# Substitutions in a minibinder against a TatD family hydrolase

The target is a TatD family hydrolase from Petrotogaceae.

Target sequence: MKYIDTHCHLLFPYYDEDREEVLQKVNDELDLFIEIGGDLDNSQKVVDFIKNQPKAFGTVGIHPTDSEGFDINLIDKLEELAKNDKIVGIGETGLDFYWETNKQTQYKVFDAQVSIAEKLNKPLVLHIRDAYDEAYEFLKKSNLPSKLGVVHCFSDTWETAKKFLDLGFYLGFDGPITYPKNAELRKVVQQTPFERILPETDSPFLPPVPFRGKRNMPIYVKYVYEKIAEIKKIDIEELKSKLYFNTMSLFF

Starting binder sequence: SVIRENIESLLRALRRNLNEEEFEELREEAEEFLDKVLEDNDDDDFENDRDFEDFFYKMERLFRR

This is the structural model for those sequences.
């Protein structure tokens, strides 16, 4: 078993100068990776990109901070992109109340994407910030895809994590679990059942120690694996098998 | 500084697709963001990394398709 990255953005301009070199390393070191869409144009690029990448899968979605910039009348175009067989989820979608964006517009765009996910029976890839209780209450009342989804880059308390786990969601953990100041987040990793953990980088963002201040890459997911293995007191090769199984269970 | 390195990386990533006036506008937005973030948090706070990611989405939308 090699490594998996369930959440990355290799199509962002951070890679324009060396994307092919980065992809070569990703193809050598990972078994698969999931490229995450964040708006309609980027989602189209994800669909085009994954055609020529045997180890790549994708999602299509409208990131909550992009909701005001999205014309809701174009939601059917997003649904059409989502029907591609290598699009394994709907996202990045959700709620972000940190920046005082238009909350009503975020709910509307989020609801539309949850509806696509349920209709196509594809899991959600959730972005949540300063809105965990609100997202939980919204999702509890929604018609959801059978496998529900993942809370990407989980960053709240165990009490909050337990709510999403009890609904049936997976939790994504990223470079921040390696940060010295994040002992409380590491306690959440410890308490999360093995079968509900997914490994992520969020490349180019959130590089794990020792790459703080540098561009992240999917090949750095191994540092996320090593931290999870340390916290869970599990052999790294056994962890690779468990996280492979979890990824297959949610997205395939 | 972690957040300043993130900002410099953003400026480099977007530079070649912007004319001089657009790049100066991006630079001004980035300096205002940096000042606000460091007023609120320590340089290596995880919240800064989350704030920066959101800032990237805003700038990407403003200057790119």
């Amino acid at each position: 078993m090699k490594y998996i990255d369930t959440h990355c953005h290799l199509l962002f301009p951070y890679y324009d100068e060396d994307r092919e070199e980065v992809l070569q390393k990703v193809n050598d070191e990972l078994d698969l990776f999931i490229e995450i869409g964040g708006d309609l144009d980027n989602s189209q690029k994800v669909v085009d990109f994954i055609k020529n990448q045997p180890k790549a899968f994708g999602t299509v979605g409208i990131h909550p901070t992009d909701s005001e910039g999205f014309d809701i009348n174009l939601i059917d175009k997003l649904e059409e992109l989502a029907k591609n067989d290598k699009i394994v989820g709907i996202g990045e979608t959700g709620l972000d109340f940190y920046w005082e964006t238009n909350k009503q517009t975020q709910y509307k765009v989020f609801d539309a994407q949850v509806s696509i996910a349920e209709k196509l029976n594809k899991p959600l890839v959730l972005h949540i910030r300063d809105a965990y209780d609100e997202a939980y209450e919204f999702l509890k009342k929604s018609n959801l895809p059978s496998k529900l989804g993942v809370v990407h880059c989980f960053s709240d308390t165990w009490e909050t994590a337990k709510k999403f786990l009890d609904l049936g969601f997976y939790l994504g953990f990223d470079g921040p679990i390696t940060y010295p100041k994040n002992a409380e987040l590491r306690k959440v990793v410890q308490q999360t059942p093995f079968e509900r953990i997914l490994p992520e980088t969020d490349s180019p963002f959130l590089p794990p120690v020792p790459f703080r201040g540098k561009r992240n890459m999917p090949i750095y997911v191994k540092y996320v694996y090593e931290k999870i293995a340390e916290i869970k007191k599990i052999d790294i090769e056994e962890l690779k098998s468990k996280l492979y199984f979890n990824t297959m269970s949610l997205f395939f | 500084s972690v957040i300043r390195e993130n900002i410099e990386s953003l400026l480099r990533a977007l530079r070649r697709n912007l004319n001089e006036e657009e790049f100066e506008e991006l630079r001004e937005e980035a300096e205002e963001f940096l000042d606000k973030v460091l007023e609120d948090n320590d340089d290596d706070d995880f919240e800064n990394d989350r704030d920066f990611e959101d800032f990237f989405y805003k700038m990407e939308r403003l200057f790119r398709r």

Every structure and binding effect described here is computed rather than measured.

## 1. F33L and F56K

In the starting binder, the first reference, F33 rests on target W99, and F56 sits against target F12, P13, Y14 and F205. Predicted binding is weaker for the mutant, which has no reliable bound structure. Placing a charged lysine in a nonpolar patch is a likely cost, although F33L may contribute.

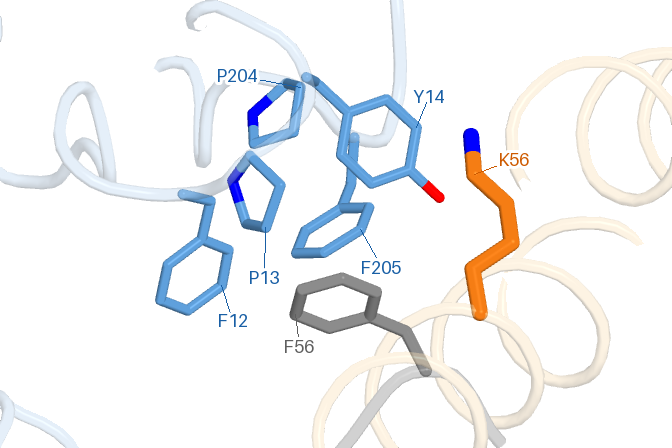
F56K beside target F12, P13, Y14 and F205, with the old side chain gray, the new one orange and target residues blue. In every panel, a dashed line is a polar contact in that particular model; the text counts only contacts that most of the models share.

## 2. S9E and R50P

Binder S9 grazes target Y14, while R50, in helix 3, hydrogen-bonds to target S155 and the R129 backbone. The pair weakens predicted binding and leaves the binder's placement uncertain. Proline cannot make arginine's hydrogen bonds and may distort the helix.

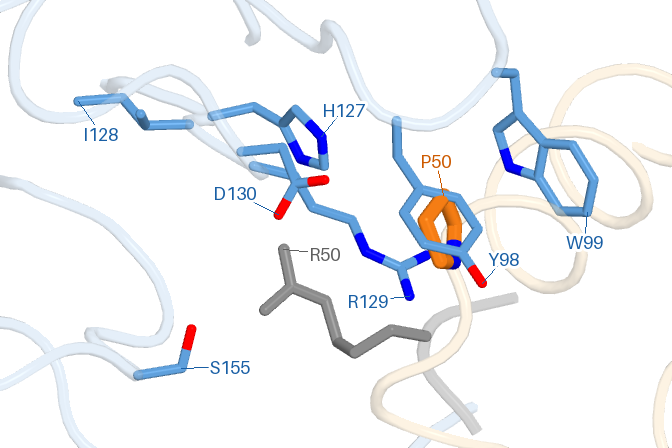
R50P overlaid on the reference pose, near target R129 and S155.

## 3. L14S and F56I

Binder L14, in helix 1, touches target P13, part of the patch that binder F56 covers. Predicted binding is weaker, and no dependable pose emerges. Both replacements are smaller, so they probably cover this nonpolar surface less well.

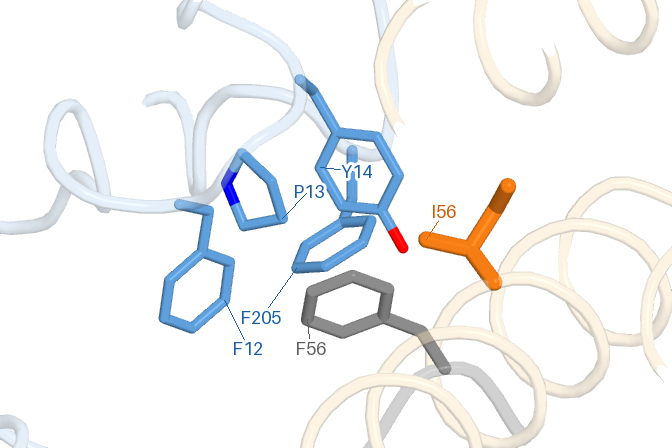
F56I with target F12, P13, Y14 and F205.

## 4. E53M and R61W

Binder E53 lies on target F205, close to the like-charged E92 and D202. Binder R61 forms a salt bridge with target D66 and hydrogen-bonds to the T65 backbone. The mutant is predicted to bind more weakly, and its contacts cannot be assigned. Losing the arginine may outweigh any relief of repulsion at position 53.

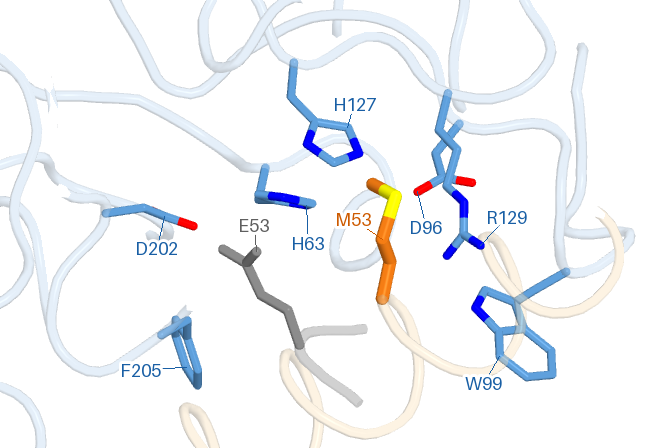
E53M overlaid on the reference pose, near target D202 and F205.

## 5. R50Q and D54S

Binder R50 hydrogen-bonds to target S155 and the R129 backbone. Binder D54 pairs with target R129 and hydrogen-bonds to W99, but lies near the acidic D96. Predicted binding is essentially unchanged, and the reference stays.

Q50 keeps the backbone bond and S54 still touches target W99. Each substitution gives up favorable contacts along with a repulsion, and these effects may cancel.

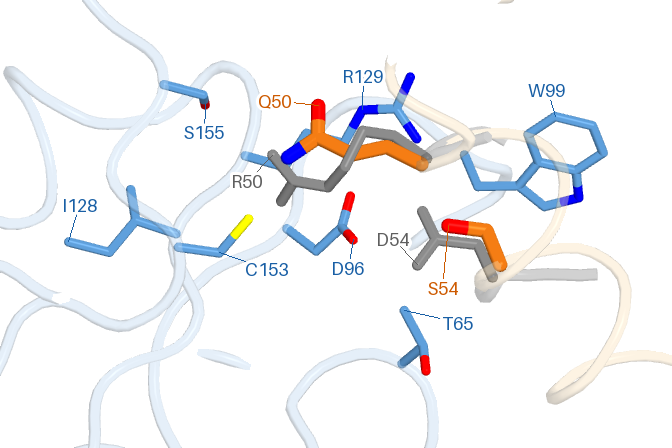
R50Q and D54S among target D96, W99, R129 and S155.

## 6. L10I and F56I

Binder L10 and F56 both contact target Y14, from helices 1 and 3 respectively. Weaker predicted binding results, without a trustworthy pose. Isoleucine branches near the backbone and lacks a flat ring, so it may suit neither these helices nor the aromatic patch.

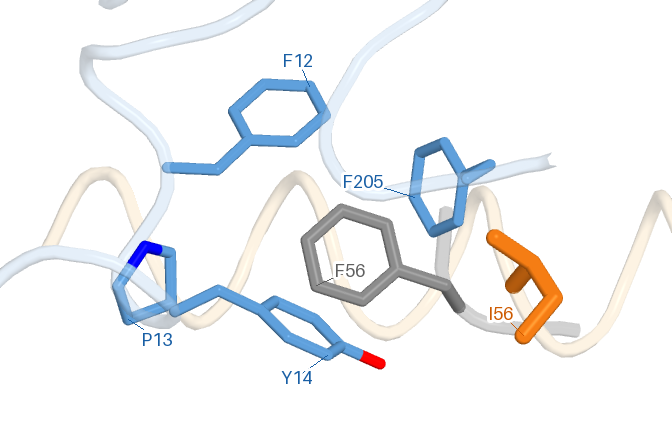
F56I overlaid on the reference pose, beside target F12, P13, Y14 and F205.

## 7. E53K and Y57R

Binder E53 faces the target acids E92 and D202. One helical turn along, Y57 hydrogen-bonds to target H9 and touches F12 and H63. Predicted binding is stronger, and this mutant becomes the reference.

K53 forms a salt bridge with target D202 while lying along F205 and L206. R57 pairs with target E92 and stays against H63. Charge complementarity is the likely gain, though the two substitutions' shares cannot be separated.

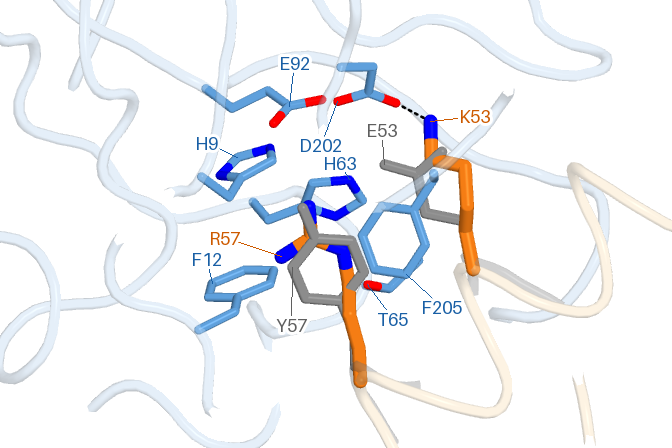
E53K and Y57R with target H63, E92, D202 and F205.

## 8. F46L and R61E

Binder F46 nestles against target S155, P176 and L206, and binder R61 pairs with target D66. Predicted binding is much weaker, with no well-defined complex. Glutamate would be expected to repel D66, and leucine may fill the ring's site poorly.

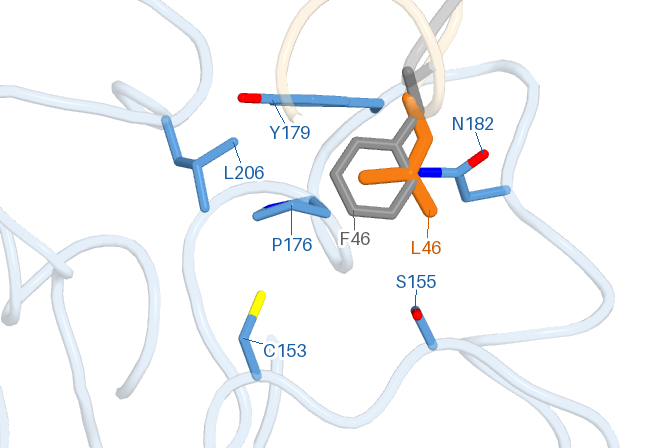
F46L with target S155, P176, Y179 and L206.

## 9. A13S and F52W

Binder A13 touches target Y14, and binder F52 contacts target Y14 and F205. Together the substitutions weaken predicted binding. S13 only brushes target P13 and Y14, and W52 holds no consistent contact. Serine may be too polar for this surface, and tryptophan too large to sit as phenylalanine does.

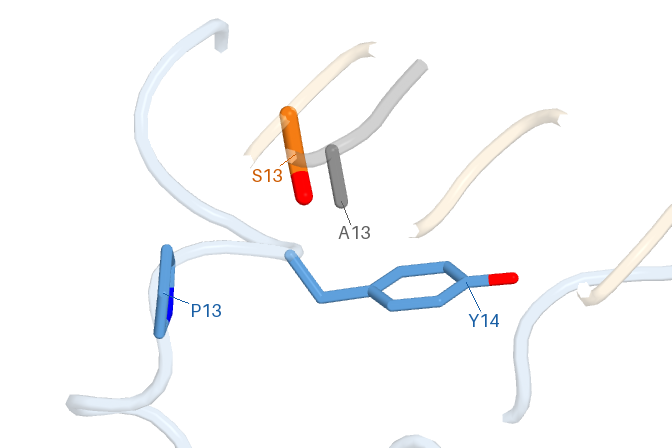
A13S beside target P13 and Y14.

## 10. K53L and E60L

Binder K53 pairs with target D202, whereas binder E60 sits near the like charge of target D39. Binding is predicted to be weaker. L53 still lies on target F205 and L206, and L60 reaches target P13, but the D202 salt bridge is gone. This suggests that nonpolar contact alone cannot replace lysine's charge.

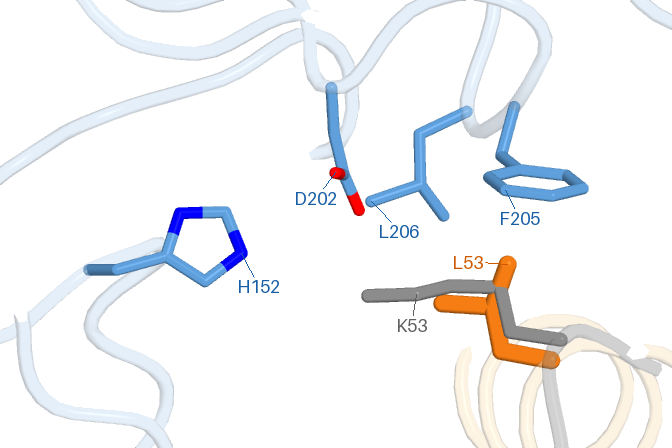
K53L with target D202, F205 and L206.

## 11. S9L and K58R

Binder S9, in helix 1, makes only glancing contact with target Y14, and K58, in helix 3, has no persistent target partner. Predicted binding is much stronger, and both substitutions pass into the reference.

L9 settles against target K214 and R215, plausibly using the hydrocarbon portions of their side chains. R58 still has no regular partner, while binder R61 regains a bond to the target T65 backbone that mutant 7 lacks. The contacts point toward S9L, but neither substitution is tested alone.

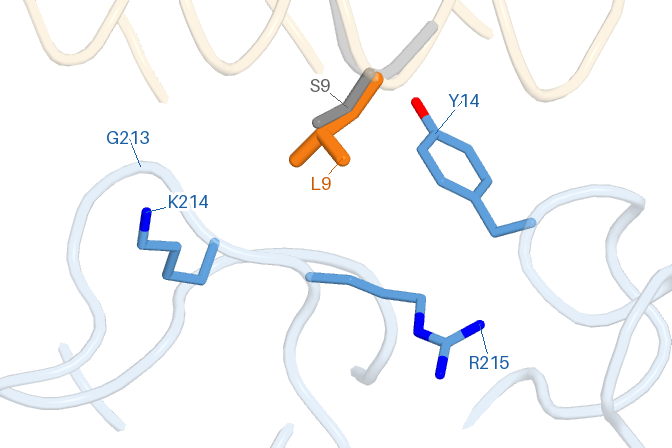
S9L with target Y14, K214 and R215.

## 12. F56W and E60D

Binder F56 covers target F12, P13, Y14 and F205, and binder E60 now skims P13. This mutant shows weaker predicted binding. W56 touches the same residues, and D60 makes no lasting contact. Such small contact changes explain little, though the larger ring may fit less well.

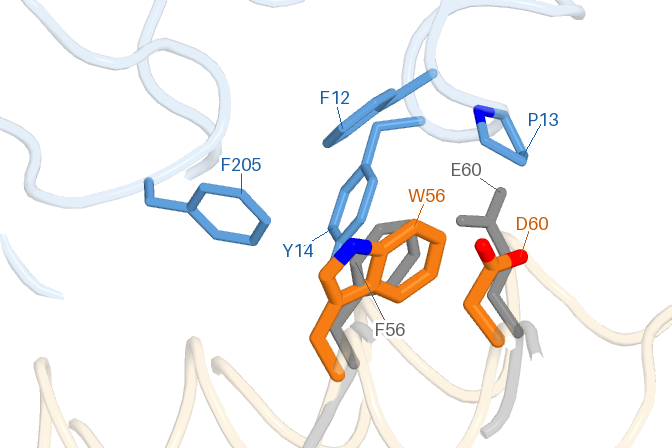
F56W and E60D near target F12, P13, Y14 and F205.

## 13. N17Y and F56Y

Binder N17, in a loop, just reaches target D16, while F56 occupies the patch around target P13. Predicted binding weakens sharply. Y17 gains a hydrogen bond to target D16, but Y56 loses target P13, and binder R61 loses its bond to target T65. The added hydroxyl at position 56 may be poorly accommodated in nonpolar surroundings.

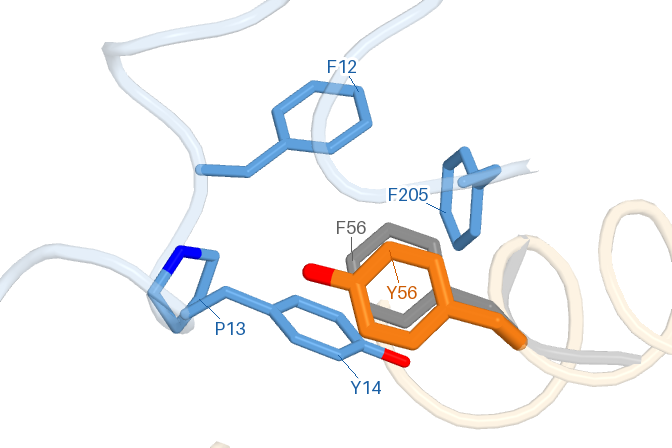
F56Y against target F12, P13, Y14 and F205.

## 14. E5L and D51N

Binder E5 rests on target G213, and binder D51 touches target Y98 and pairs with R129. Predicted binding stays about level, so neither substitution is kept. L5 retains the G213 contact, while N51 hydrogen-bonds to target R129 and touches Y98 and W99. These contacts may make up for the missing salt bridge.

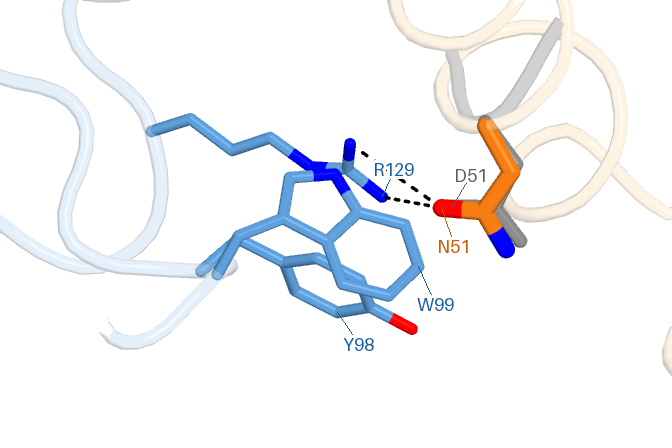
D51N with target Y98, W99 and R129.

## 15. L14I and K36G

Binder L14 contacts target P13, and K36, in helix 2, lightly touches target W99. The mutant's predicted binding is far weaker. I14 still meets P13 and G36 has no stable target contact, which hardly accounts for so large a loss. Glycine may destabilize helix 2, and isoleucine may fit helix 1 less well.

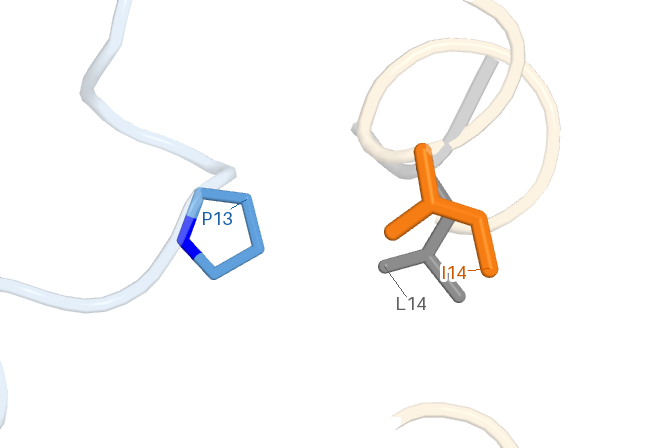
L14I beside target P13.

## 16. R16Y and D54L

Binder R16, in a loop, pairs with target E17 and hydrogen-bonds to the P13 backbone. Binder D54 hydrogen-bonds to target W99. Much weaker binding is predicted.

Y16 finds no steady partner, and L54 touches target T65 and W99 without the hydrogen bond. Mutant 5 tolerates losing that bond, so the likelier costs are the missing arginine or leucine's nonpolar bulk.

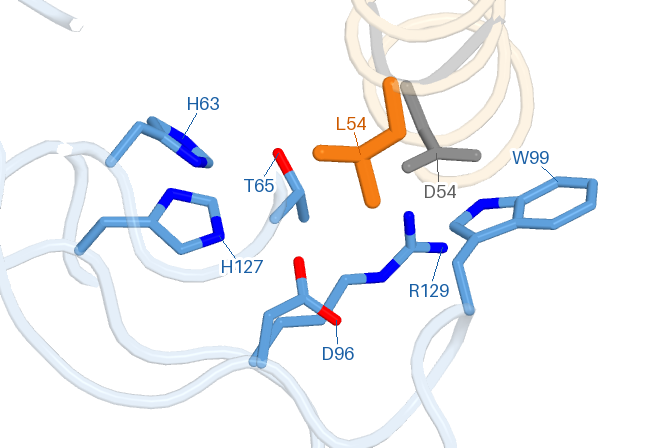
D54L with target T65, W99 and R129.

## 17. L10Y and R61H

Binder L10 now only grazes target Y14, while R61 engages target D66 and the T65 backbone. Predicted binding comes out weaker. Y10 rests on target Y14, but binder A13 loses its contact there. H61 hydrogen-bonds to target D66, probably a poor exchange for arginine's salt bridge and backbone bond.

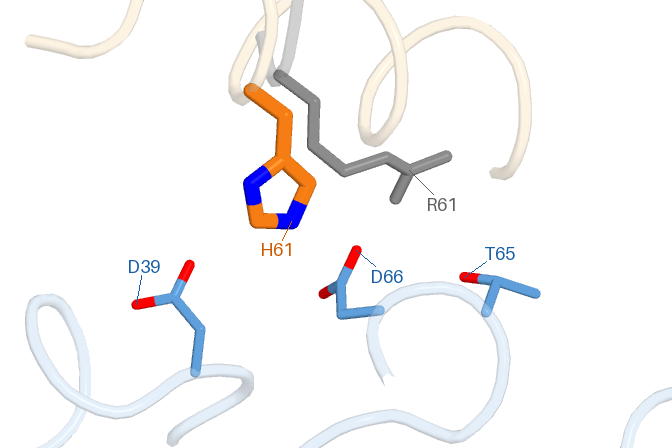
R61H with target D39, T65 and D66.

## What the predictions favor

The best design is mutant 11, which carries S9L, E53K, Y57R and K58R and is predicted to bind much more strongly than the starting binder.

Final sequence: SVIRENIELLLRALRRNLNEEEFEELREEAEEFLDKVLEDNDDDDFENDRDFKDFFRRMERLFRR

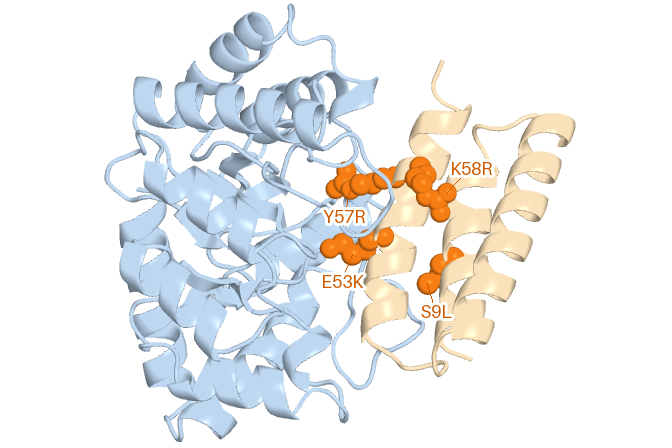
The final complex, with the target pale blue, the binder pale orange and side chains that differ from the start as orange spheres.

Binder helix 3 carries most of the modelled interface. The predictions favor long, positive side chains facing the target's acids: K53 toward target D202, R57 toward target E92 and D66, and R61 toward target D66. They also favor keeping phenylalanine at binder positions 46, 52 and 56. Every mutant that alters F56 is predicted to bind more weakly, even with another aromatic ring, though each carries a second substitution.

Helix 1 is best served by nonpolar contacts, with L9 against target K214 and R215, A13 against target Y14, and L14 against target P13. In the following loop, R16 supplies a positive partner for target E17. In the pairs tried, the binder tolerates leucine at position 5 and neutral polar residues at 50, 51 and 54.

The predictions argue against removing positive charge opposite the target's acids, changing the shape or polarity of the side chains around target P13, Y14 and F205, and placing proline or glycine within the binder's helices.